Mutations in a nanobody designed against the DjlA N-terminal domain

The starting design is a nanobody (VHH) of 121 residues, and modelling finds no reliable way for it to sit on its target, a co-chaperone DjlA N-terminal domain-containing protein. All structures and changes in binding described here come from computation, not experiment.

Target sequence, which may be one domain of the protein: MQLSATDALVHVMVMAAVSDKDVTDREMDRFAALISRWPVFENFDIGRLPEVASSCVETVNKAGLDALLDQIAQTLEPRLQETAYAIAVEIATVDLTLNQEELRMLEMIRDAFSIDRLTTAAIETSARIRHRRL

Starting nanobody sequence: QVQLVESGGGLVQAGGSLRLSCAASGRTSGIGWMGWFRQAPGKEREFVAVVFTSSGTTDYAHSVKGRFTISRDNAKNTVYLQMNSLKPEDTAVYYCAVFRLRPGFRPDWYWGQGTQVTVSS

Computed backbone of the complex, before any changes:
Amino acid sequence: MQLSATDALVHVMVMAAVSDKDVTDREMDRFAALISRWPVFENFDIGRLPEVASSCVETVNKAGLDALLDQIAQTLEPRLQETAYAIAVEIATVDLTLNQEELRMLEMIRDAFSIDRLTTAAIETSARIRHRRL
Amino acid sequence: QVQLVESGGGLVQAGGSLRLSCAASGRTSGIGWMGWFRQAPGKEREFVAVVFTSSGTTDYAHSVKGRFTISRDNAKNTVYLQMNSLKPEDTAVYYCAVFRLRPGFRPDWYWGQGTQVTVSS
Repeated sequence: MQLSATDALVHVMVMAAVSDKDVTDREMDRFAALISRWPVFENFDIGRLPEVASSCVETVNKAGLDALLDQIAQTLEPRLQETAYAIAVEIATVDLTLNQEELRMLEMIRDAFSIDRLTTAAIETSARIRHRRL
Repeated sequence: QVQLVESGGGLVQAGGSLRLSCAASGRTSGIGWMGWFRQAPGKEREFVAVVFTSSGTTDYAHSVKGRFTISRDNAKNTVYLQMNSLKPEDTAVYYCAVFRLRPGFRPDWYWGQGTQVTVSS
């Protein structure tokens, strides 16, 4: 019922992933990489990932994306909203090409959160630079 | 649909070993996670181990780390759980599970019927 900070971050991850037409087993690998490497997840039980993802989908289907984003924004303090946005960008840039659905999802997240525009731009630029291909 | 067939459960003395198998069939493309959960009588189902199908990355519940090993045979869509140094506390019904996340907010969980593991003291 009540969303924990780490569950809220997982919800953002799922939302970013399902905005893409081609959800693949590579998306699940990126989830595992984020969860295993990022400090915000150090106490998250990875076995709960499918349960939390299902809860995310259920909330969207029942109450809509805007309602879920409002709940996440109420759950996360501002510094973690920055982390949530970084997660969303990381997932959306899997193939270095952002389609309109991914751009729209990122915009909705920015609108729901209170993140300085310089910070969101830095997050986006860093992700593009790190995922470049030769 | 995905169908899961578990095998390998049984009765074993403490300190012993068992190997569980779970074969997935049907629509198996796009499965990203395969793993094991367990449920002891009167307790909630708990995570045991998971493997990612693409990278082979694994993770374990704290209570089984160092004793249990999850692995996968990519050619057979089969996941294994090698359980060593078994304790009476490991007694439970063990469930194989797979998870697939689909576009349009359609997550799919598929569960096996479970296999009983009993560890006697």

Residues are numbered sequentially along each chain, not by an antibody scheme. Each variant is made from, and compared with, the parent sequence, meaning the best design so far.

The first variant changes serine 54 to alanine in CDR2, with phenylalanine 99 to glutamine and leucine 101 to asparagine in CDR3. Predicted affinity falls. Two hydrophobic side chains become polar, but neither design has a dependable pose, so no particular mutation can be blamed.

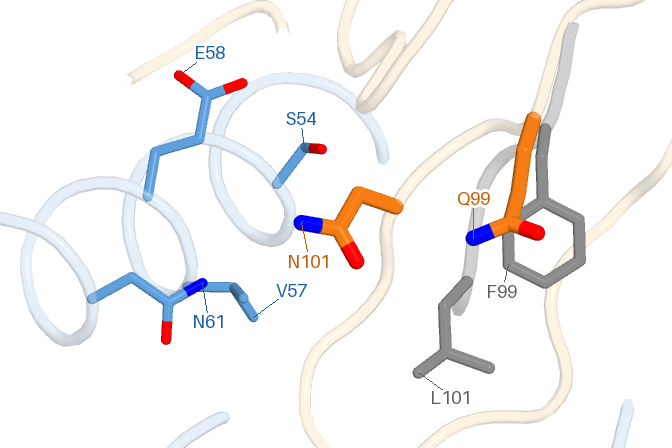
Leucine 101 to asparagine and phenylalanine 99 to glutamine near target Ser54, Val57, Glu58 and Asn61, with the old binder laid onto the new pose, old side chains gray, new ones orange and target residues blue. Only one of the repeated predictions is pictured each time, with dashes for its possible hydrogen bonds; the discussion ignores those that don't recur across predictions.

Phenylalanine 52 to tryptophan and serine 54 to glutamate in CDR2, together with leucine 101 to phenylalanine, give a weaker modelled interaction. All three add bulk and one adds negative charge, but the placement is too uncertain to show which matters.

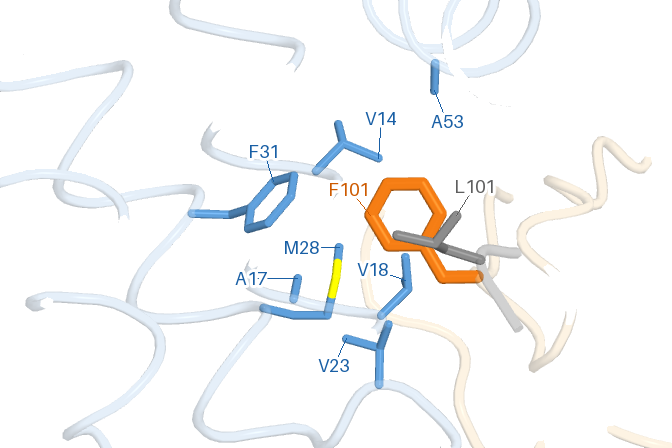
Leucine 101 to phenylalanine, with target Val14, Val18, Val23, Met28 and Phe31.

On its own, phenylalanine 99 to isoleucine is predicted to impair binding. The position stays hydrophobic, which suggests that the ring's size or flatness counts, although there are no trustworthy contacts to confirm it.

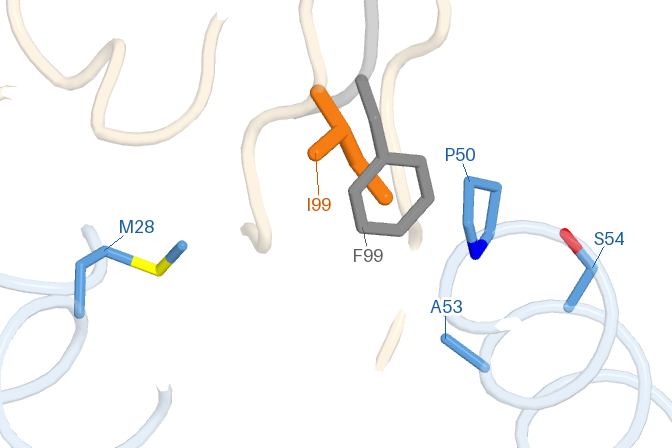
Phenylalanine 99 to isoleucine, with target Met28, Pro50, Ala53 and Ser54.

With phenylalanine 52 to tyrosine, predicted affinity falls. The only addition is a hydroxyl on this CDR2 ring, and the unsettled pose leaves its cost unexplained.

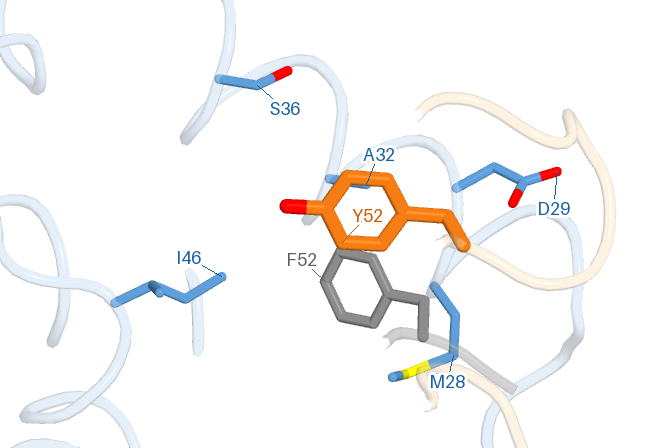
Phenylalanine 52 to tyrosine, with target Met28, Asp29, Ala32 and Ile46.

Serine 55 to asparagine, also in CDR2, leaves predicted binding about the same. The new amide only grazes target Asp29, Ala32, Ala33 and Ser36, apparently too lightly to help. The parent sequence keeps its serine.

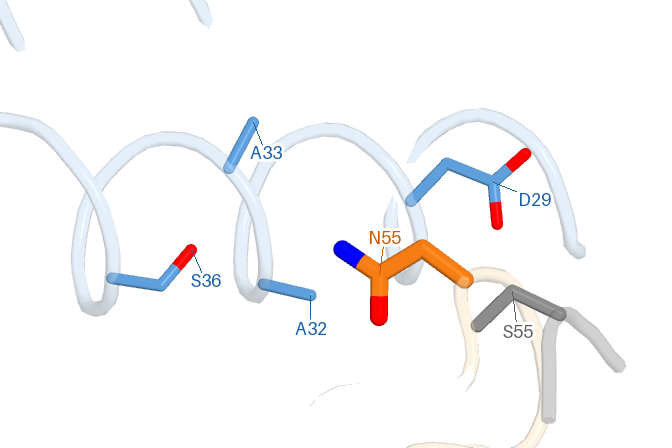
Serine 55 to asparagine, with target Asp29, Ala32, Ala33 and Ser36.

The next variant combines tryptophan 33 to phenylalanine in CDR1 with leucine 101 to phenylalanine and tryptophan 109 to tyrosine in CDR3. The modelled interaction gets weaker. No clear pose emerges, and the three effects cannot be separated.

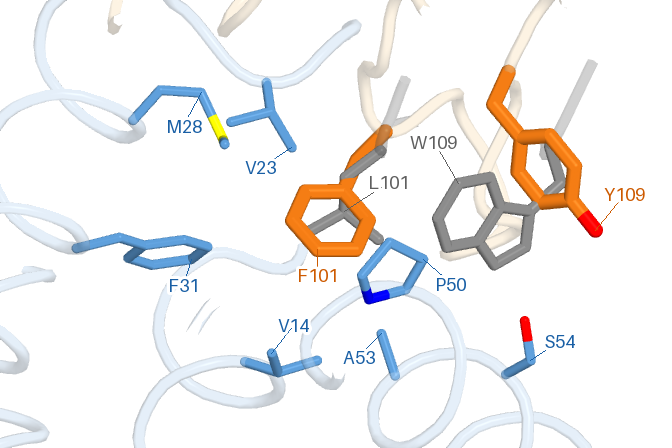
Leucine 101 to phenylalanine and tryptophan 109 to tyrosine, with target Val14, Met28, Phe31, Pro50 and Ser54.

Phenylalanine 99 to tyrosine lowers predicted affinity. Contacts again offer no explanation, but keeping the ring while adding a hydroxyl fails, as did isoleucine, so the position may need a side chain that is both aromatic and nonpolar.

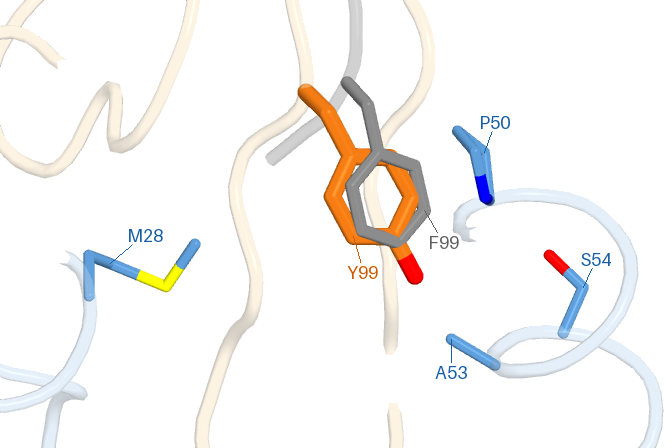
Phenylalanine 99 to tyrosine, with target Met28, Pro50, Ala53 and Ser54.

Changing threonine 53 to serine in CDR2 makes little difference to predicted affinity. The serine, a methyl group smaller but still carrying a hydroxyl, brushes target Asp25 and Asp29. It is not retained.

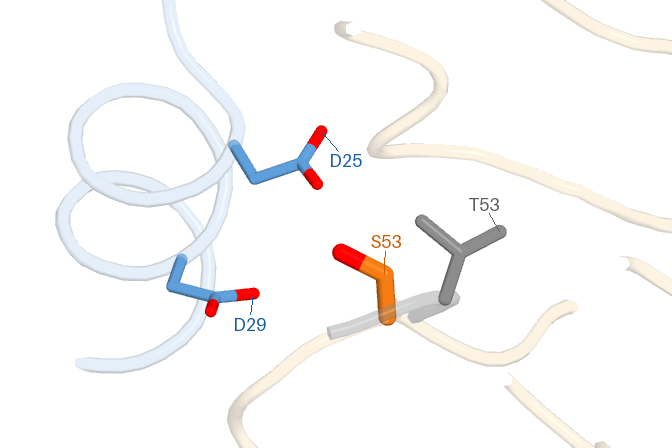
Threonine 53 to serine, with target Asp25 and Asp29.

After leucine 101 to tyrosine, the modelled interaction is essentially unchanged. The nanobody still lacks a settled position, so this says little about room for a ring here. The starting design remains the parent sequence.

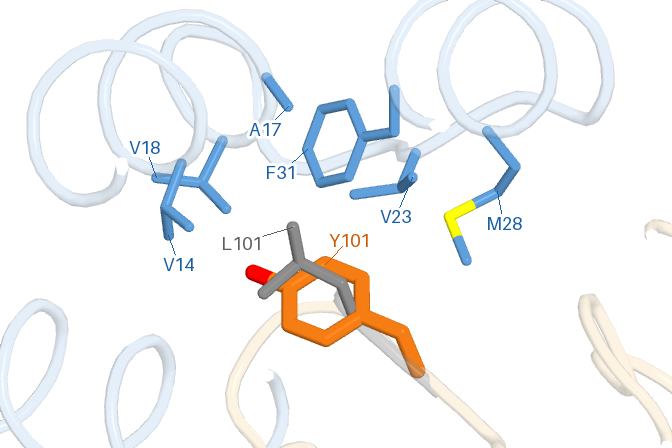
Leucine 101 to tyrosine, with target Val14, Val18, Val23, Met28 and Phe31.

Proline 103 to arginine, in CDR3, is predicted to improve binding. A definite pose now appears, with Arg103 lying against the target loop of Asp20, Lys21 and Asp22. Its side chain hydrogen bonds to the backbone of Asp20, and its own backbone bonds to Asp22. A positive charge plausibly suits this acidic loop, and replacing proline also frees a backbone NH to act as a donor. This variant becomes the parent sequence.

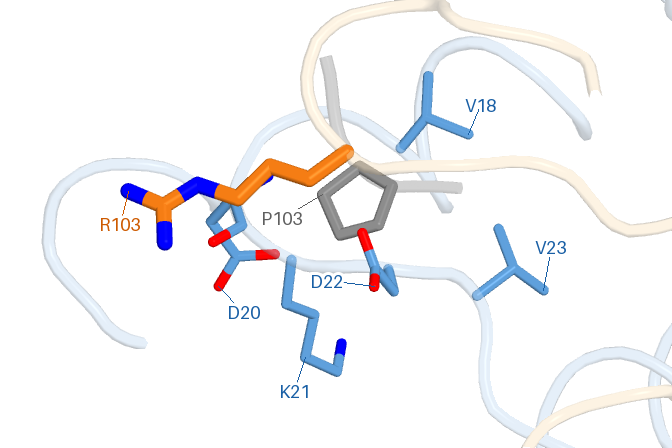
Proline 103 to arginine, with target Asp20, Lys21 and Asp22.

Predicted affinity rises with tryptophan 109 to phenylalanine. The smaller ring keeps the packing against target Pro50 but gives up a hydrogen bond to target Ser54. Elsewhere, binder Phe99 gains target Met28 while binder Leu101 loses target Val18. The hydrogen bond seems dispensable, and less bulk may let CDR3 settle more comfortably. The mutation is carried forward.

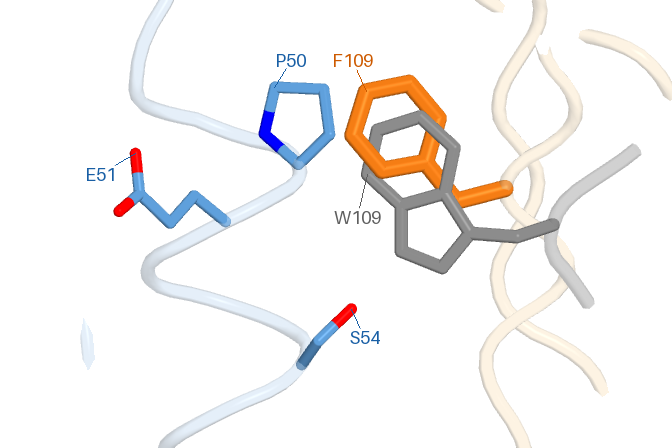
Tryptophan 109 to phenylalanine, with target Pro50, Glu51 and Ser54.

Isoleucine 31 to alanine, in CDR1, weakens the modelled interaction. Isoleucine only skims target Asp25, whereas alanine rests on target Val23, Thr24 and Met28 and bonds to Asp25 through its backbone. Binder Leu101 regains target Val18, and binder Phe99 loses Met28. The closer local contact does not account for the result, and the mutation is not kept here.

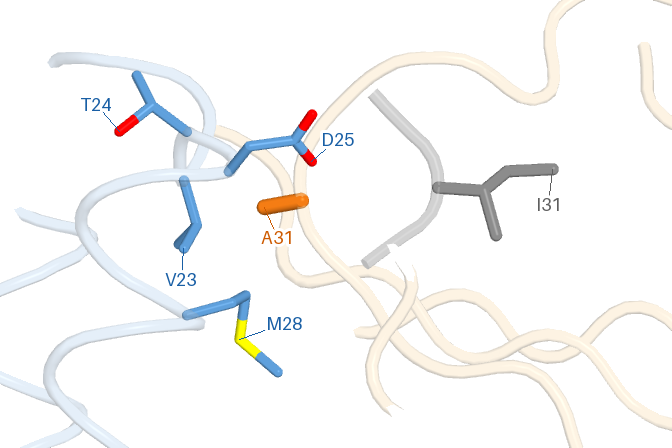
Isoleucine 31 to alanine, with target Val23, Thr24, Asp25 and Met28 and the old binder laid onto the new pose.

Phenylalanine 105 to leucine, in CDR3, has no appreciable effect on predicted binding. Both side chains cover target Val18, Val57 and Val60, though binder Phe99 slips off target Ala53. These valines appear to accept an aliphatic partner as readily as an aromatic one. The parent sequence stands.

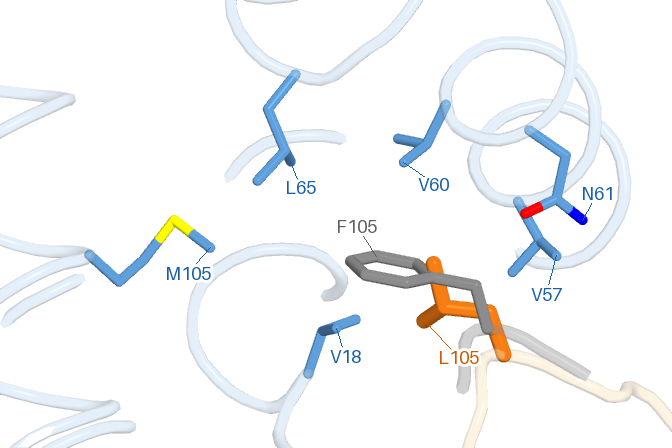
Phenylalanine 105 to leucine, with target Val18, Val57 and Val60.

Serine 55 to aspartate makes predicted affinity fall sharply. The binder's serine sits against target Asp29 and hydrogen bonds to it through both hydroxyl and backbone. With aspartate, the defined pose is lost. Repulsion between neighbouring carboxylates is the likely cause, consistent with the earlier tolerance of asparagine, which is similar in size but neutral.

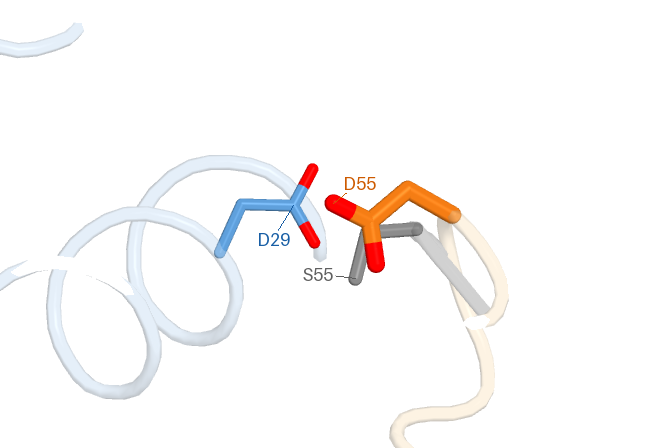
Serine 55 to aspartate, with target Asp29.

The modelled interaction gets stronger with phenylalanine 105 to tryptophan. The indole retains the target's valines and extends to its Met15, Leu65 and Met105, while the residue's backbone hydrogen bonds to target Asn61. Binder Leu101 also picks up target Ala53. The hydrophobic patch seems wider than either phenylalanine or leucine can cover. Trp105 joins the parent sequence.

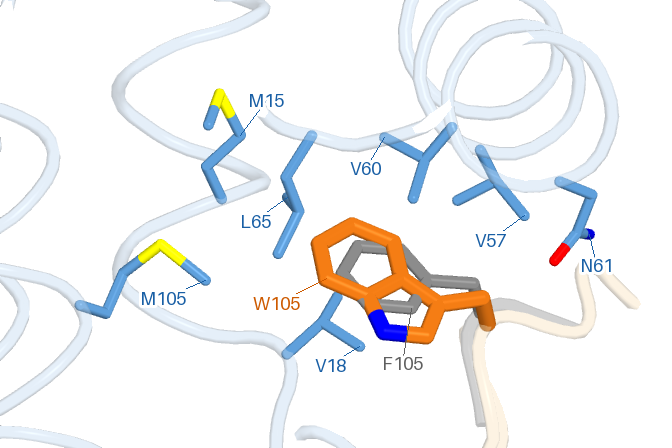
Phenylalanine 105 to tryptophan, with target Met15, Val18, Val57, Val60, Asn61, Leu65 and Met105.

Together, isoleucine 31 to alanine, serine 54 to glycine and proline 107 to valine are predicted to improve binding greatly. Binder Ala31 meets target Val23 and Met28, in place of isoleucine's slight touch on Asp25. Binder Gly54 trades the serine's packing on target Asp25 and hydrogen bond to Asp29 for a backbone bond to Asp25. In CDR3, Val107 keeps the proline's contacts with target Ser54 and Val57 and adds Ala53.

The changes spread across the interface. Binder Thr53 now hydrogen bonds to target Asp25, and framework residues Phe37 and Phe47 reach target Gly47 and Asp45, respectively. Binder Phe52 loses target Leu49, while binder Leu101 loses target Ala53 and a backbone-to-backbone bond with Val23. The nanobody may be seating itself differently, but no single mutation can take the credit, and Ala31 alone was unfavorable in an earlier parent sequence. All three are carried forward.

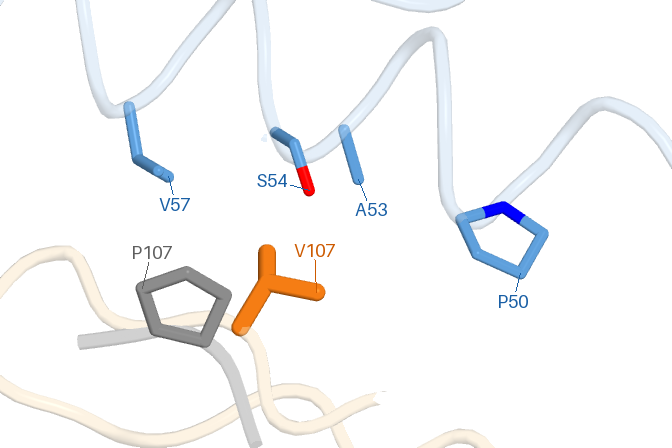
Proline 107 to valine, with target Pro50, Ala53, Ser54 and Val57.

Glycine 30 to aspartate, in CDR1, reduces predicted affinity. Neither residue makes lasting contact with the target, though binder Leu101 loses target Val14. The effect is probably indirect, perhaps through reduced loop flexibility or extra negative charge facing an acidic partner.

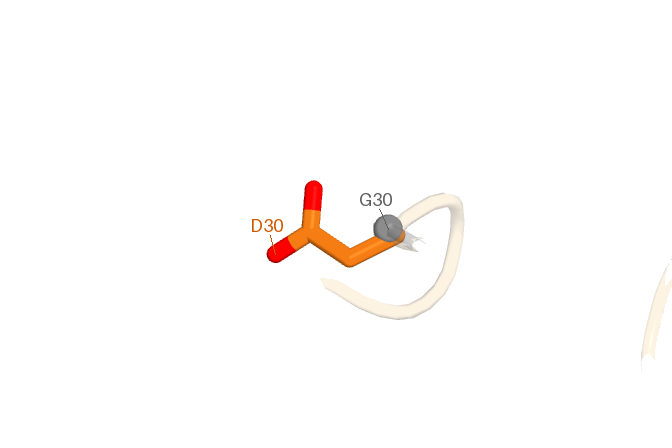
Glycine 30 to aspartate, with no target residue close enough to be drawn.

With phenylalanine 99 to glycine, the modelled interaction gets much weaker. The ring lies on target Leu49, Pro50 and Ala53, and glycine holds none of them. Binder Phe52 takes up Leu49, but binder Phe37 loses target Gly47 and binder Leu101 loses target Met28. The ring probably both fills a hydrophobic gap and supports its neighbours, which fits the poor showing of the other replacements here.

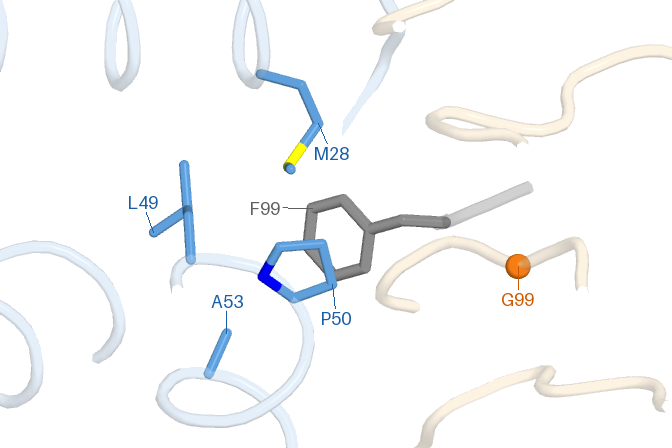
Phenylalanine 99 to glycine, with target Met28, Leu49, Pro50 and Ala53.

The best design overall carries Ala31, Gly54, Arg103, Trp105, Val107 and Phe109. Its interface is modelled with confidence, and its predicted binding is far stronger than that of the starting design.

Final nanobody sequence: QVQLVESGGGLVQAGGSLRLSCAASGRTSGAGWMGWFRQAPGKEREFVAVVFTGSGTTDYAHSVKGRFTISRDNAKNTVYLQMNSLKPEDTAVYYCAVFRLRRGWRVDFYWGQGTQVTVSS

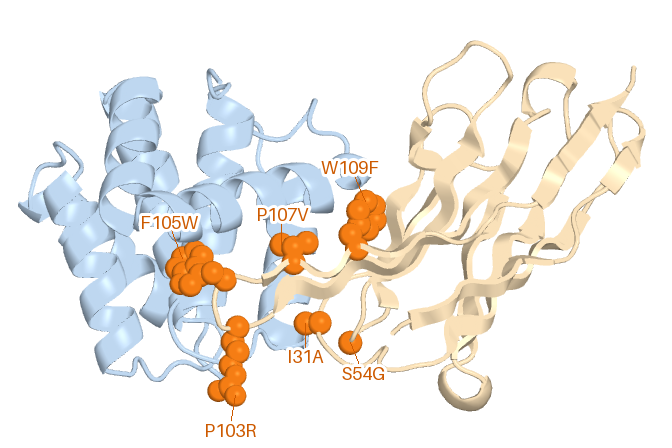
The whole final complex, with the target pale blue, the binder pale orange and the side chains that differ from the start as orange spheres.

For this target, the predictions favor a hydrophobic CDR3 spread over the helices. They support phenylalanine at binder position 99 against target Leu49, Pro50 and Ala53, and a large indole at 105 across target Met15, Val18, Val57, Val60 and Leu65. Phenylalanine is preferred to tryptophan at 109, over target Pro50. Binder Leu101 nestles among target Val14, Val18, Val23, Met28 and Phe31, and binder Phe52 covers target Met28, Ala32 and Ile46, with the framework also resting on the target's Asp45 to Gly47 stretch.

At the acidic edges, the predictions favor arginine at binder position 103 beside target Lys21 and Asp22, and small, neutral hydrogen bond donors at 53 to 55 facing target Asp25 and Asp29. Binder Ala31, Gly54 and Val107 are supported only as a set. They argue against aspartate at 30, tyrosine at 52 and, most strongly, a negative charge at 55 or loss of the ring at 99.